The target was the RRM domain of human epithelial splicing regulatory protein 2: DCVRLRGLPYTATIEDILSFLGEAAADIRPHGVHMVLNQQGRPSGDAFIQMTSAERALAAAQRCHKKVMKERYVEVVPCST

The starting binder was an antibody Fv, comprising VH and VL: VH: QVQLVQSGAEVKKPGASVKVSCKASGYTFTDGFMHWVRQAPGQGLEWMGYIYPEDGRTNYHQNFKDRVTMTRDTSISTAYMELSRLRSDDTAVYYCARSEVDRSGGKGLDPWGQGTTVTVSS VL: DIVMSQSPSSLSASVGDRVTITCKSSQSLYADYDGKNLLAWYQQKPGKSPKLLIYWASKRASGVPDRFSGSGSGTDFTLTISSLQPEDFATYYCQQSLDPYTFGQGTKLEIK

Predicted starting complex, target first:
Amino acid sequence: DCVRLRGLPYTATIEDILSFLGEAAADIRPHGVHMVLNQQGRPSGDAFIQMTSAERALAAAQRCHKKVMKERYVEVVPCST
Amino acid sequence: QVQLVQSGAEVKKPGASVKVSCKASGYTFTDGFMHWVRQAPGQGLEWMGYIYPEDGRTNYHQNFKDRVTMTRDTSISTAYMELSRLRSDDTAVYYCARSEVDRSGGKGLDPWGQGTTVTVSS
Amino acid sequence: DIVMSQSPSSLSASVGDRVTITCKSSQSLYADYDGKNLLAWYQQKPGKSPKLLIYWASKRASGVPDRFSGSGSGTDFTLTISSLQPEDFATYYCQQSLDPYTFGQGTKLEIK
């Protein structure tokens, strides 16, 4: 019941992620957005999004996979918690 | 052959607006981003912002945010940049330039349009 | 904005010379996820639009002669022309593409 976002812009914010996910953002668990940081404390390009169900995670991936954020393709793939 | 062709030169008075067009050919217009960059006489290059033709979203440099509007018409593969409340220091050559969408980003701007000279004088 | 500083501002050189132009950024342009530096180089001849030479710091764009090469990482970058030709008279710009895009102030190369 999780999706992994890969290839995020290095300037991406949580707000950018929510906007990118659009309607699927309504299916995110409370505090479910987890951005991965590198050793310098900058976004690494990865995030993990906890969804309300595996069905919602799959729907989000199908809807958003390889869509564009700030000149980059973002991969959205289902993952397990 | 990928090509960007811009509208012709413009002469404007202070306070007016200018709208420059950029017609794309040789690639799928909605697959990349269209940037606008200007160059004042004898000066360097100044990035103004971009539009993503697929959905029309824009990103403007803060220096232009309250005066610039970037739009597109996907049916004729054309991007537009409108700059309002023109001042004499807006006199410049205005270029459109394409960037490709890529996993990494940063593949640069290629190609560039031929440039549109905008002269603002009283 | 990320500040891009080029050096020198101008130079004169002879045909056949090796020419080096430097570009420094106010913060790292290294993109960890992809292992790329988001730095490009452009050539602009008088009266013409800029032309992309190098992207990702060292990758030559299509059709660019192999005498042009780019190097560097992080904040320090170099454009090298290994054997200067008469047609290389131009102004050269570096540019970063993190966000927002910014250009160096340019380096004018004159051929003696």
């Amino acid at each position: 019941d999780c999706v992994r976002l890969r290839g995020l812009p290095y300037t991406a914010t949580i707000e950018d992620i929510l906007s990118f996910l659009g309607e699927a953002a309504a299916d995110i668990r409370p505090h479910g957005v987890h951005m991965v940081l590198n050793q310098q404390g900058r976004p690494s390009g990865d995030a993990f999004i906890q969804m309300t169900s595996a069905e919602r995670a799959l729907a989000a991936a199908q809807r958003c996979h390889k869509k564009v954020m700030k000149e980059r393709y973002v991969e959205v793939v289902p993952c397990s918690t | 052959q990928v090509q960007l062709v811009q509208s012709g030169a413009e002469v404007k008075k202070p306070g007016a607006s200018v709208k420059v067009s950029c017609k794309a050919s040789g690639y799928t217009f909605t697959d990349g981003f269209m940037h606008w960059v200007r160059q004042a006489p004898g000066q360097g290059l100044e990035w103004m912002g971009y539009i993503y033709p697929e959905d029309g979203r824009t990103n403007y440099h803060q220096n232009f945010k309250d005066r610039v509007t970037m739009t597109r018409d996907t049916s004729i593969s054309t991007a537009y940049m409108e700059l309002s409340r023109l001042r004499s220091d807006d006199t410049a050559v205005y270029y459109c330039a394409r960037s490709e969408v890529d996993r990494s980003g940063g593949k640069g701007l290629d190609p560039w349009g031929q440039g549109t000279t905008v002269t603002v004088s009283s | 904005d990320i500040v891009m500083s080029q050096s020198p501002s101008s130079l004169s050189a002879s045909v056949g010379d090796r020419v080096t132009i430097t570009c420094k950024s106010s913060q790292s342009l290294y993109a960890d996820y992809d292992g790329k530096n988001l730095l490009a180089w452009y050539q602009q001849k008088p009266g013409k639009s800029p032309k992309l030479l190098i992207y990702w710091a060292s990758k030559r764009a299509s059709g660019v002669p192999d005498r042009f090469s780019g190097s560097g990482s992080g904040t320090d970058f170099t454009l090298t022309i290994s054997s200067l030709q008469p047609e290389d008279f131009a102004t050269y710009y570096c540019q970063q593409s993190l966000d927002p895009y910014t250009f160096g102030q340019g380096t004018k190369l004159e051929i003696k």

Residues are numbered sequentially along each chain. Binder residues carry a VH or VL prefix, and unprefixed residues belong to the target.

The site spanned strands and loops of the domain. In the starting complex, VH lay against the stretch from V68 to E75, while VL reached R6, G7, Y10, T11 and N38, as well as the charged run of K70, E71 and R72. None of these antibodies was made or assayed; all structures and binding effects were computed.

## Mutant 1: VL Y33F

VL Y33F was predicted to be neutral for binding relative to the starting design. In CDR-L1, phenylalanine still rested against R6 and G7 and kept its backbone hydrogen bond to Y10. The tyrosine's hydrogen bond to R6 and its packing on Y10 were lost, apparently at little cost. The starting design remained the current lead.

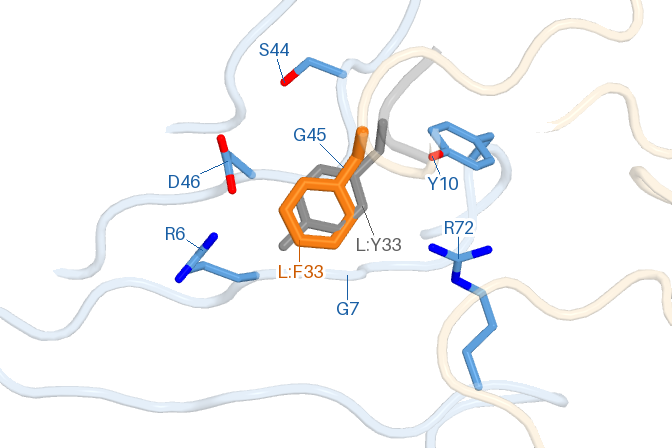
VL Y33F near R6, G7 and Y10, with the old side chain gray, the new one orange and target residues blue. Here and below, any dashes link polar atoms that lie close in one sampled model; the description keeps to bonds found in a majority of the models.

## Mutant 2: VH R103P, VL A31Y

Predicted affinity for VH R103P with VL A31Y was greatly improved. In CDR-L1, alanine had touched only Y10, whereas tyrosine packed against Y10, G45 and R72 and hydrogen-bonded to the L8 backbone. In CDR-H3, proline gave up the arginine's packing and salt bridge with E75, but removed a positive charge near R6.

Elsewhere, VH V101 lost contact with V68, VL D34 its hydrogen bond to Y10, and VL D99 its salt bridge with K70. Broader packing and reduced repulsion may have outweighed these losses, although the mutations were not assessed separately. This mutant became the current lead.

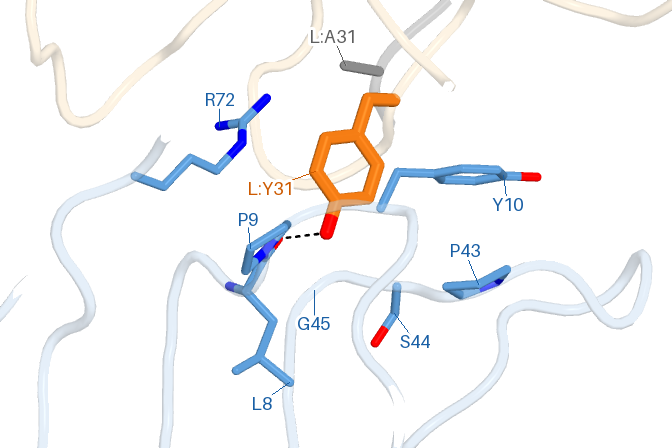
VL A31Y beside L8, Y10, G45 and R72.

## Mutant 3: VL D32E

The sequence containing VL D32E was predicted to bind more loosely than the current lead. Glutamate kept this CDR-L1 position's hydrogen bond to N38 but no longer packed against it, suggesting that the shorter aspartate fitted more closely. Aspartate was retained.

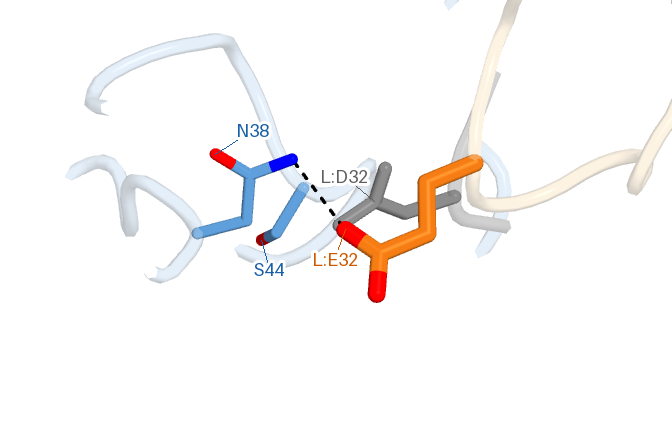
VL D32E with N38 and S44.

## Mutant 4: VL Y31S

In mutant VL Y31S, computed binding fell far below that of the current lead. The complex could not be modelled reliably, leaving the serine's contacts unknown. Although serine has a hydroxyl, it was probably too small to reach the L8 backbone or replace the ring against Y10, G45 and R72. The mutation was dropped.

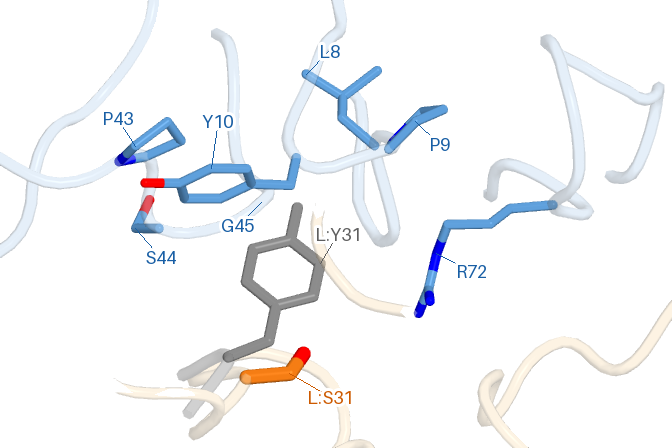
VL Y31S with L8, Y10, G45 and R72.

## Mutant 5: VL D32Y

In predicted binding, the VL D32Y variant was severely impaired, and the current lead stood. Aspartate had packed and hydrogen-bonded with N38, but no dependable placement emerged for the mutant. Together with the glutamate result, this suggested that the position tolerated larger side chains poorly.

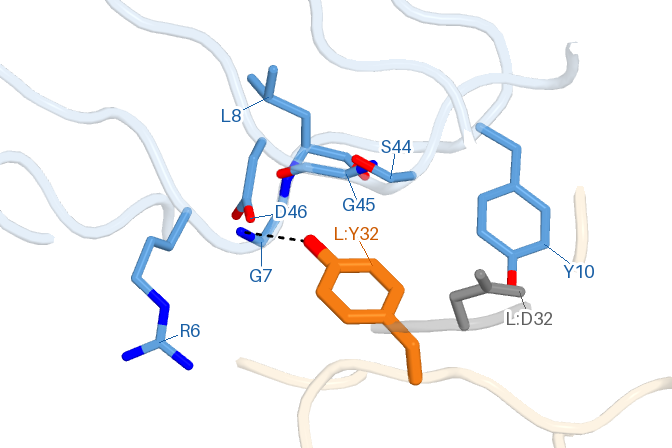
VL D32Y near R6, Y10, S44 and D46.

## Mutant 6: VH Y50R, VL S28Q

VH Y50R with VL S28Q was expected to be highly detrimental to binding relative to the current lead. In CDR-H2, arginine replaced the ring's packing on E71 with a salt bridge and leaned against K70. In CDR-L1, the serine's backbone hydrogen bond to R42 gave way to a glancing contact. VL D99 also regained its salt bridge with K70. The added charge pairs apparently did not offset the losses, and neither mutation was kept.

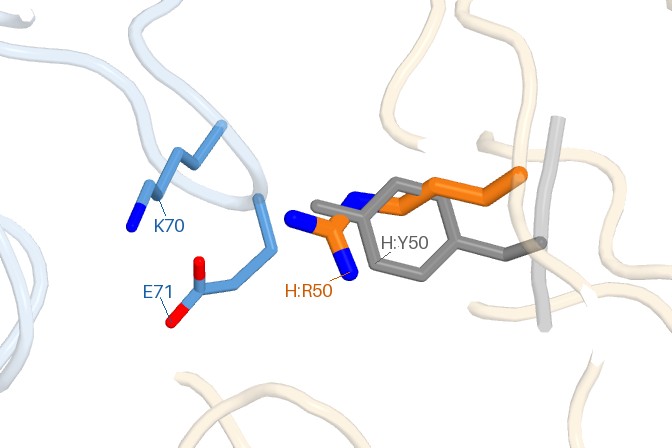
VH Y50R beside K70 and E71.

## Mutant 7: VH V101T

Computed affinity for VH V101T was essentially unaltered. Threonine, similar in shape to valine, preserved this CDR-H3 position's packing against Y73, which may explain the tolerance. VL D32 gained contact with S44, while VH P103 lost its backbone hydrogen bond to R72. The current lead kept valine.

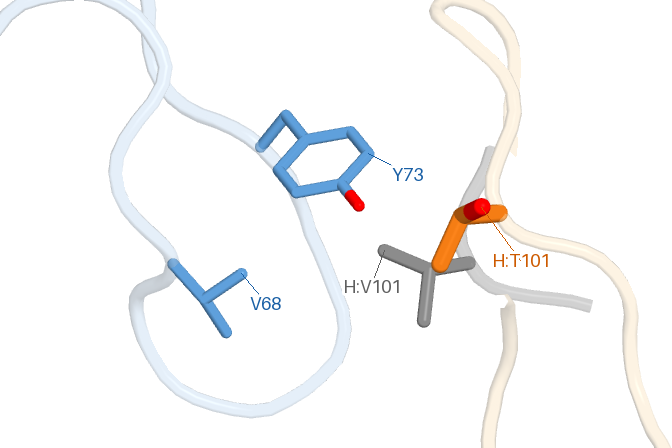
VH V101T with V68 and Y73.

## Mutant 8: VL Y31W, VL L98W

The sequence containing VL Y31W and VL L98W was predicted to bind far more loosely than the current lead. Both original residues, in CDR-L1 and CDR-L3 respectively, had rested against Y10. Two tryptophans may have crowded it, but the modelled arrangement was too uncertain to show this. The pair was discarded.

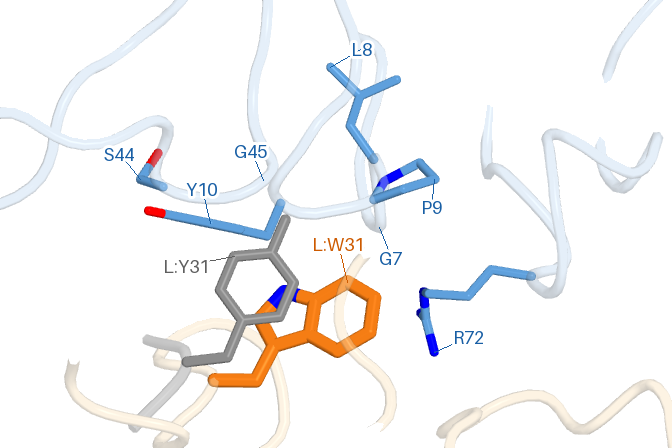
VL Y31W near L8, Y10, G45 and R72.

## Mutant 9: VL Y31E

With VL Y31E, modelled binding was sharply diminished, leaving the current lead in place. Glutamate still touched Y10 and formed a salt bridge with R72, but lost the hydrogen bond to L8 and the packing on G45 and R72. Complementary charge seemed a poor substitute for the tyrosine's shape and hydroxyl.

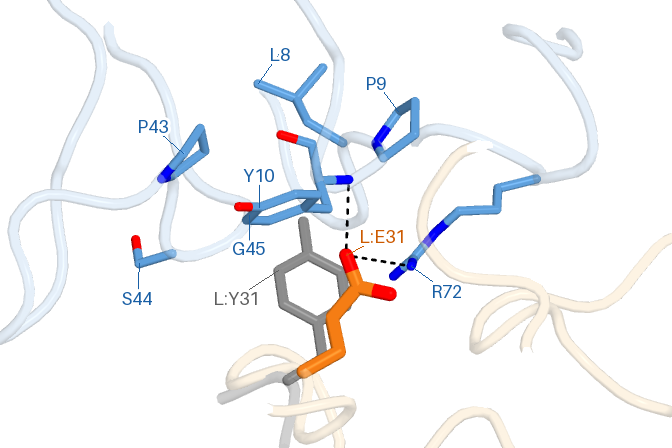
VL Y31E beside L8, Y10, G45 and R72.

## Mutant 10: VL Y31E, VL Y33N

The variant combining VL Y31E and VL Y33N was heavily impaired in predicted binding against the current lead. It lacked both the CDR-L1 ring that had met Y10 and the one covering R6 and G7, and yielded no trustworthy complex. Since VL Y31E alone had been very costly, the asparagine's contribution was unclear. Neither was carried forward.

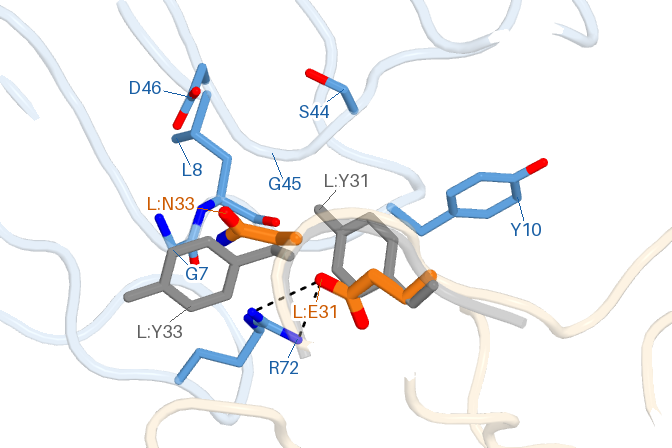
VL Y31E and VL Y33N with G7, L8, Y10 and R72.

## Mutant 11: VH Y52F

VH Y52F was expected to be neutral for binding relative to the current lead. Either ring at this CDR-H2 position lay against V68, a nonpolar contact with no apparent need for a hydroxyl. Tyrosine stayed.

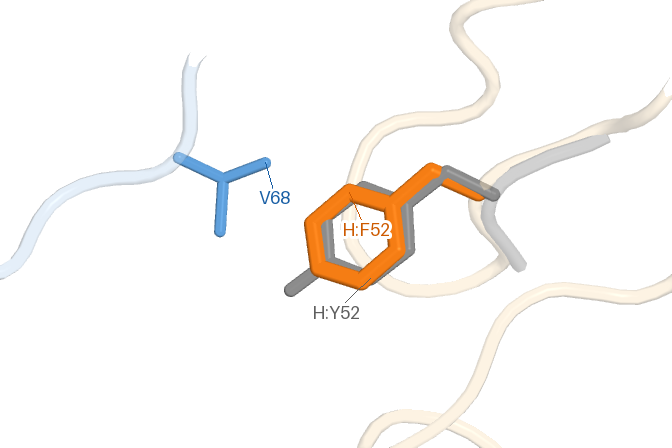
VH Y52F next to V68.

## Mutant 12: VH E54Y, VL K59T, VL P100G

Predicted affinity for the combination of VH E54Y, VL K59T and VL P100G was improved. The first two positions, in CDR-H2 and CDR-L2, had no persistent target contact before or after mutation. In CDR-L3, proline had only grazed T11, and glycine made no lasting contact. The contacts therefore did not explain the gain. All three mutations entered the current lead.

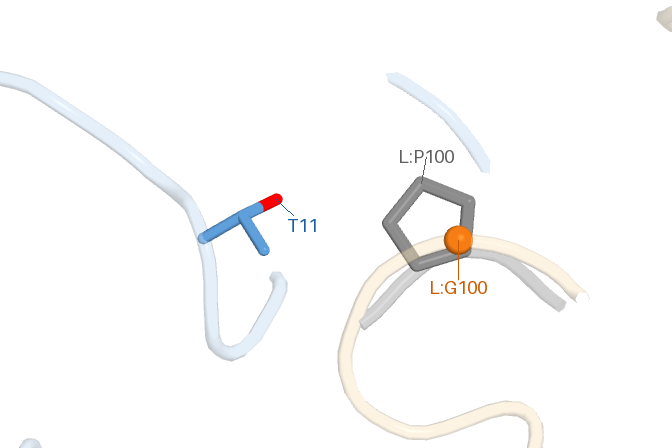
VL P100G near T11.

## Mutant 13: VH S104D

The sequence containing VH S104D was predicted to bind more tightly and became the current lead. The CDR-H3 serine had brushed R72, whereas aspartate held no steady contact, so the benefit was probably indirect. VH R57 gained a hydrogen bond to the K70 backbone, VH V101 packed against V68 again, and the backbones of VH D102 and E71 formed a hydrogen bond. Packing was lost between VH F33 and K70 and between VL Y31 and P9.

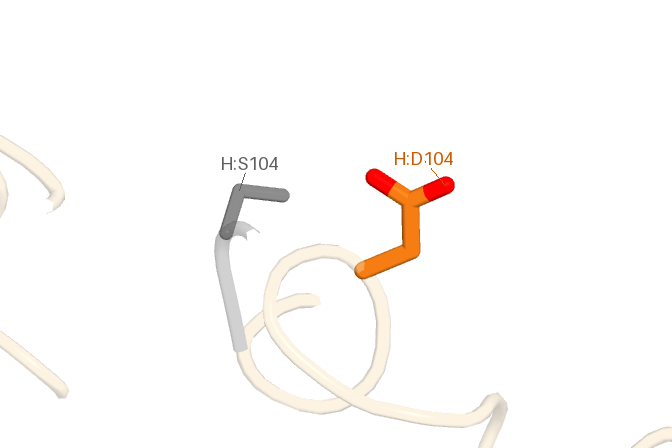
VH S104D, with the old binder laid onto the new pose and no target residue close enough to draw.

## Mutant 14: VL S28A, VL Y30R, VL D34L

In the mutant carrying VL S28A, VL Y30R and VL D34L, computed binding was greatly diminished. The first two CDR-L1 positions kept their backbone hydrogen bonds to R42, while leucine exchanged the salt bridge with R72 for packing. Despite some gains elsewhere, the newly acquired hydrogen bonds to K70 and E71 disappeared, as did VH V101 packing on R72. Loss of the charge pair was a plausible cause but was not isolated. The current lead was retained.

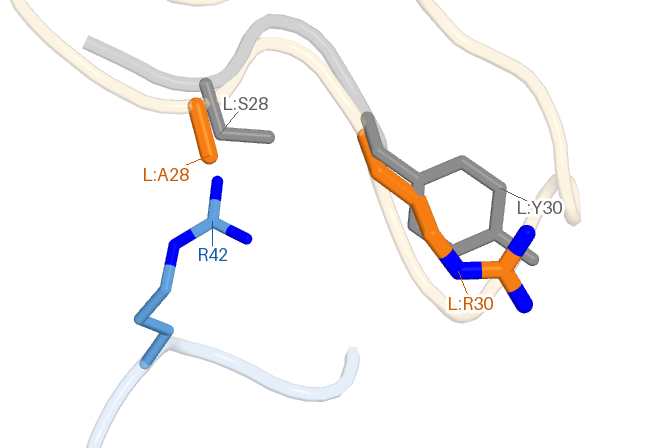
VL S28A and VL Y30R beside R42.

## Mutant 15: VH Y52F, VH D102S, VL D34N

In predicted binding, the variant with VH Y52F, VH D102S and VL D34N was severely impaired relative to the current lead and was not kept. Its position on the target could not be established. Both aspartates, in CDR-H3 and CDR-L1, had formed salt bridges with R72. Because VH Y52F had been neutral earlier, removing one or both charges was the likelier cause.

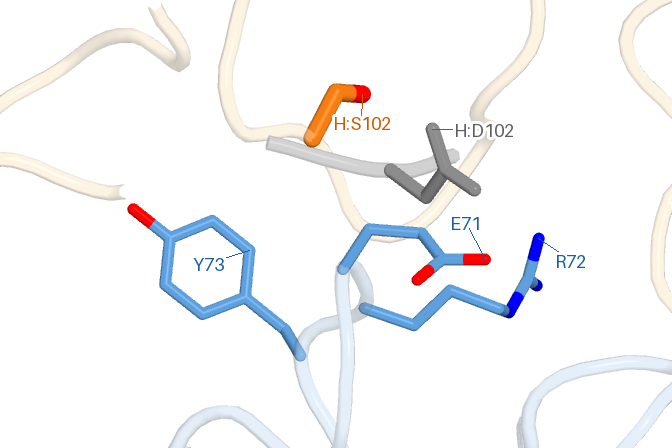
VH D102S with E71, R72 and Y73, the variant laid onto the earlier design's pose.

## Final design and target preferences

The best design was mutant 13, predicted to bind far better than the starting Fv. It carried VH E54Y, VH R103P, VH S104D, VL A31Y, VL K59T and VL P100G.

Its sequence was: VH: QVQLVQSGAEVKKPGASVKVSCKASGYTFTDGFMHWVRQAPGQGLEWMGYIYPYDGRTNYHQNFKDRVTMTRDTSISTAYMELSRLRSDDTAVYYCARSEVDPDGGKGLDPWGQGTTVTVSS VL: DIVMSQSPSSLSASVGDRVTITCKSSQSLYYDYDGKNLLAWYQQKPGKSPKLLIYWASTRASGVPDRFSGSGSGTDFTLTISSLQPEDFATYYCQQSLDGYTFGQGTKLEIK

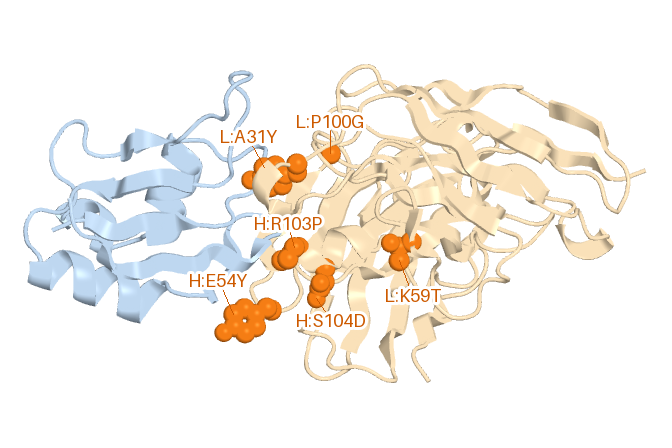
The final complex, with the target pale blue, the binder pale orange and side chains that differ from the start as orange spheres.

The predictions most clearly favored tyrosine at VL 31, with its ring against Y10, G45 and R72 and a hydrogen bond to the L8 backbone. They also favored a compact aspartate at VL 32, facing N38. Aspartates at VH 102 and VL 34, paired with R72, and tyrosine at VH 50, against E71, appeared worth keeping, although that evidence came from combined mutations. Backbone hydrogen bonds from CDR-L1 to R42 and from CDR-H3 to E71 and Y73 further supported the interface.

Where packing dominated, similar shapes were tolerated: phenylalanine at VL 33 or VH 52, and threonine at VH 101. The predictions argued against serine or glutamate at VL 31, larger residues at VL 32, paired tryptophans around Y10, and giving up a well-seated aromatic ring for a new salt bridge.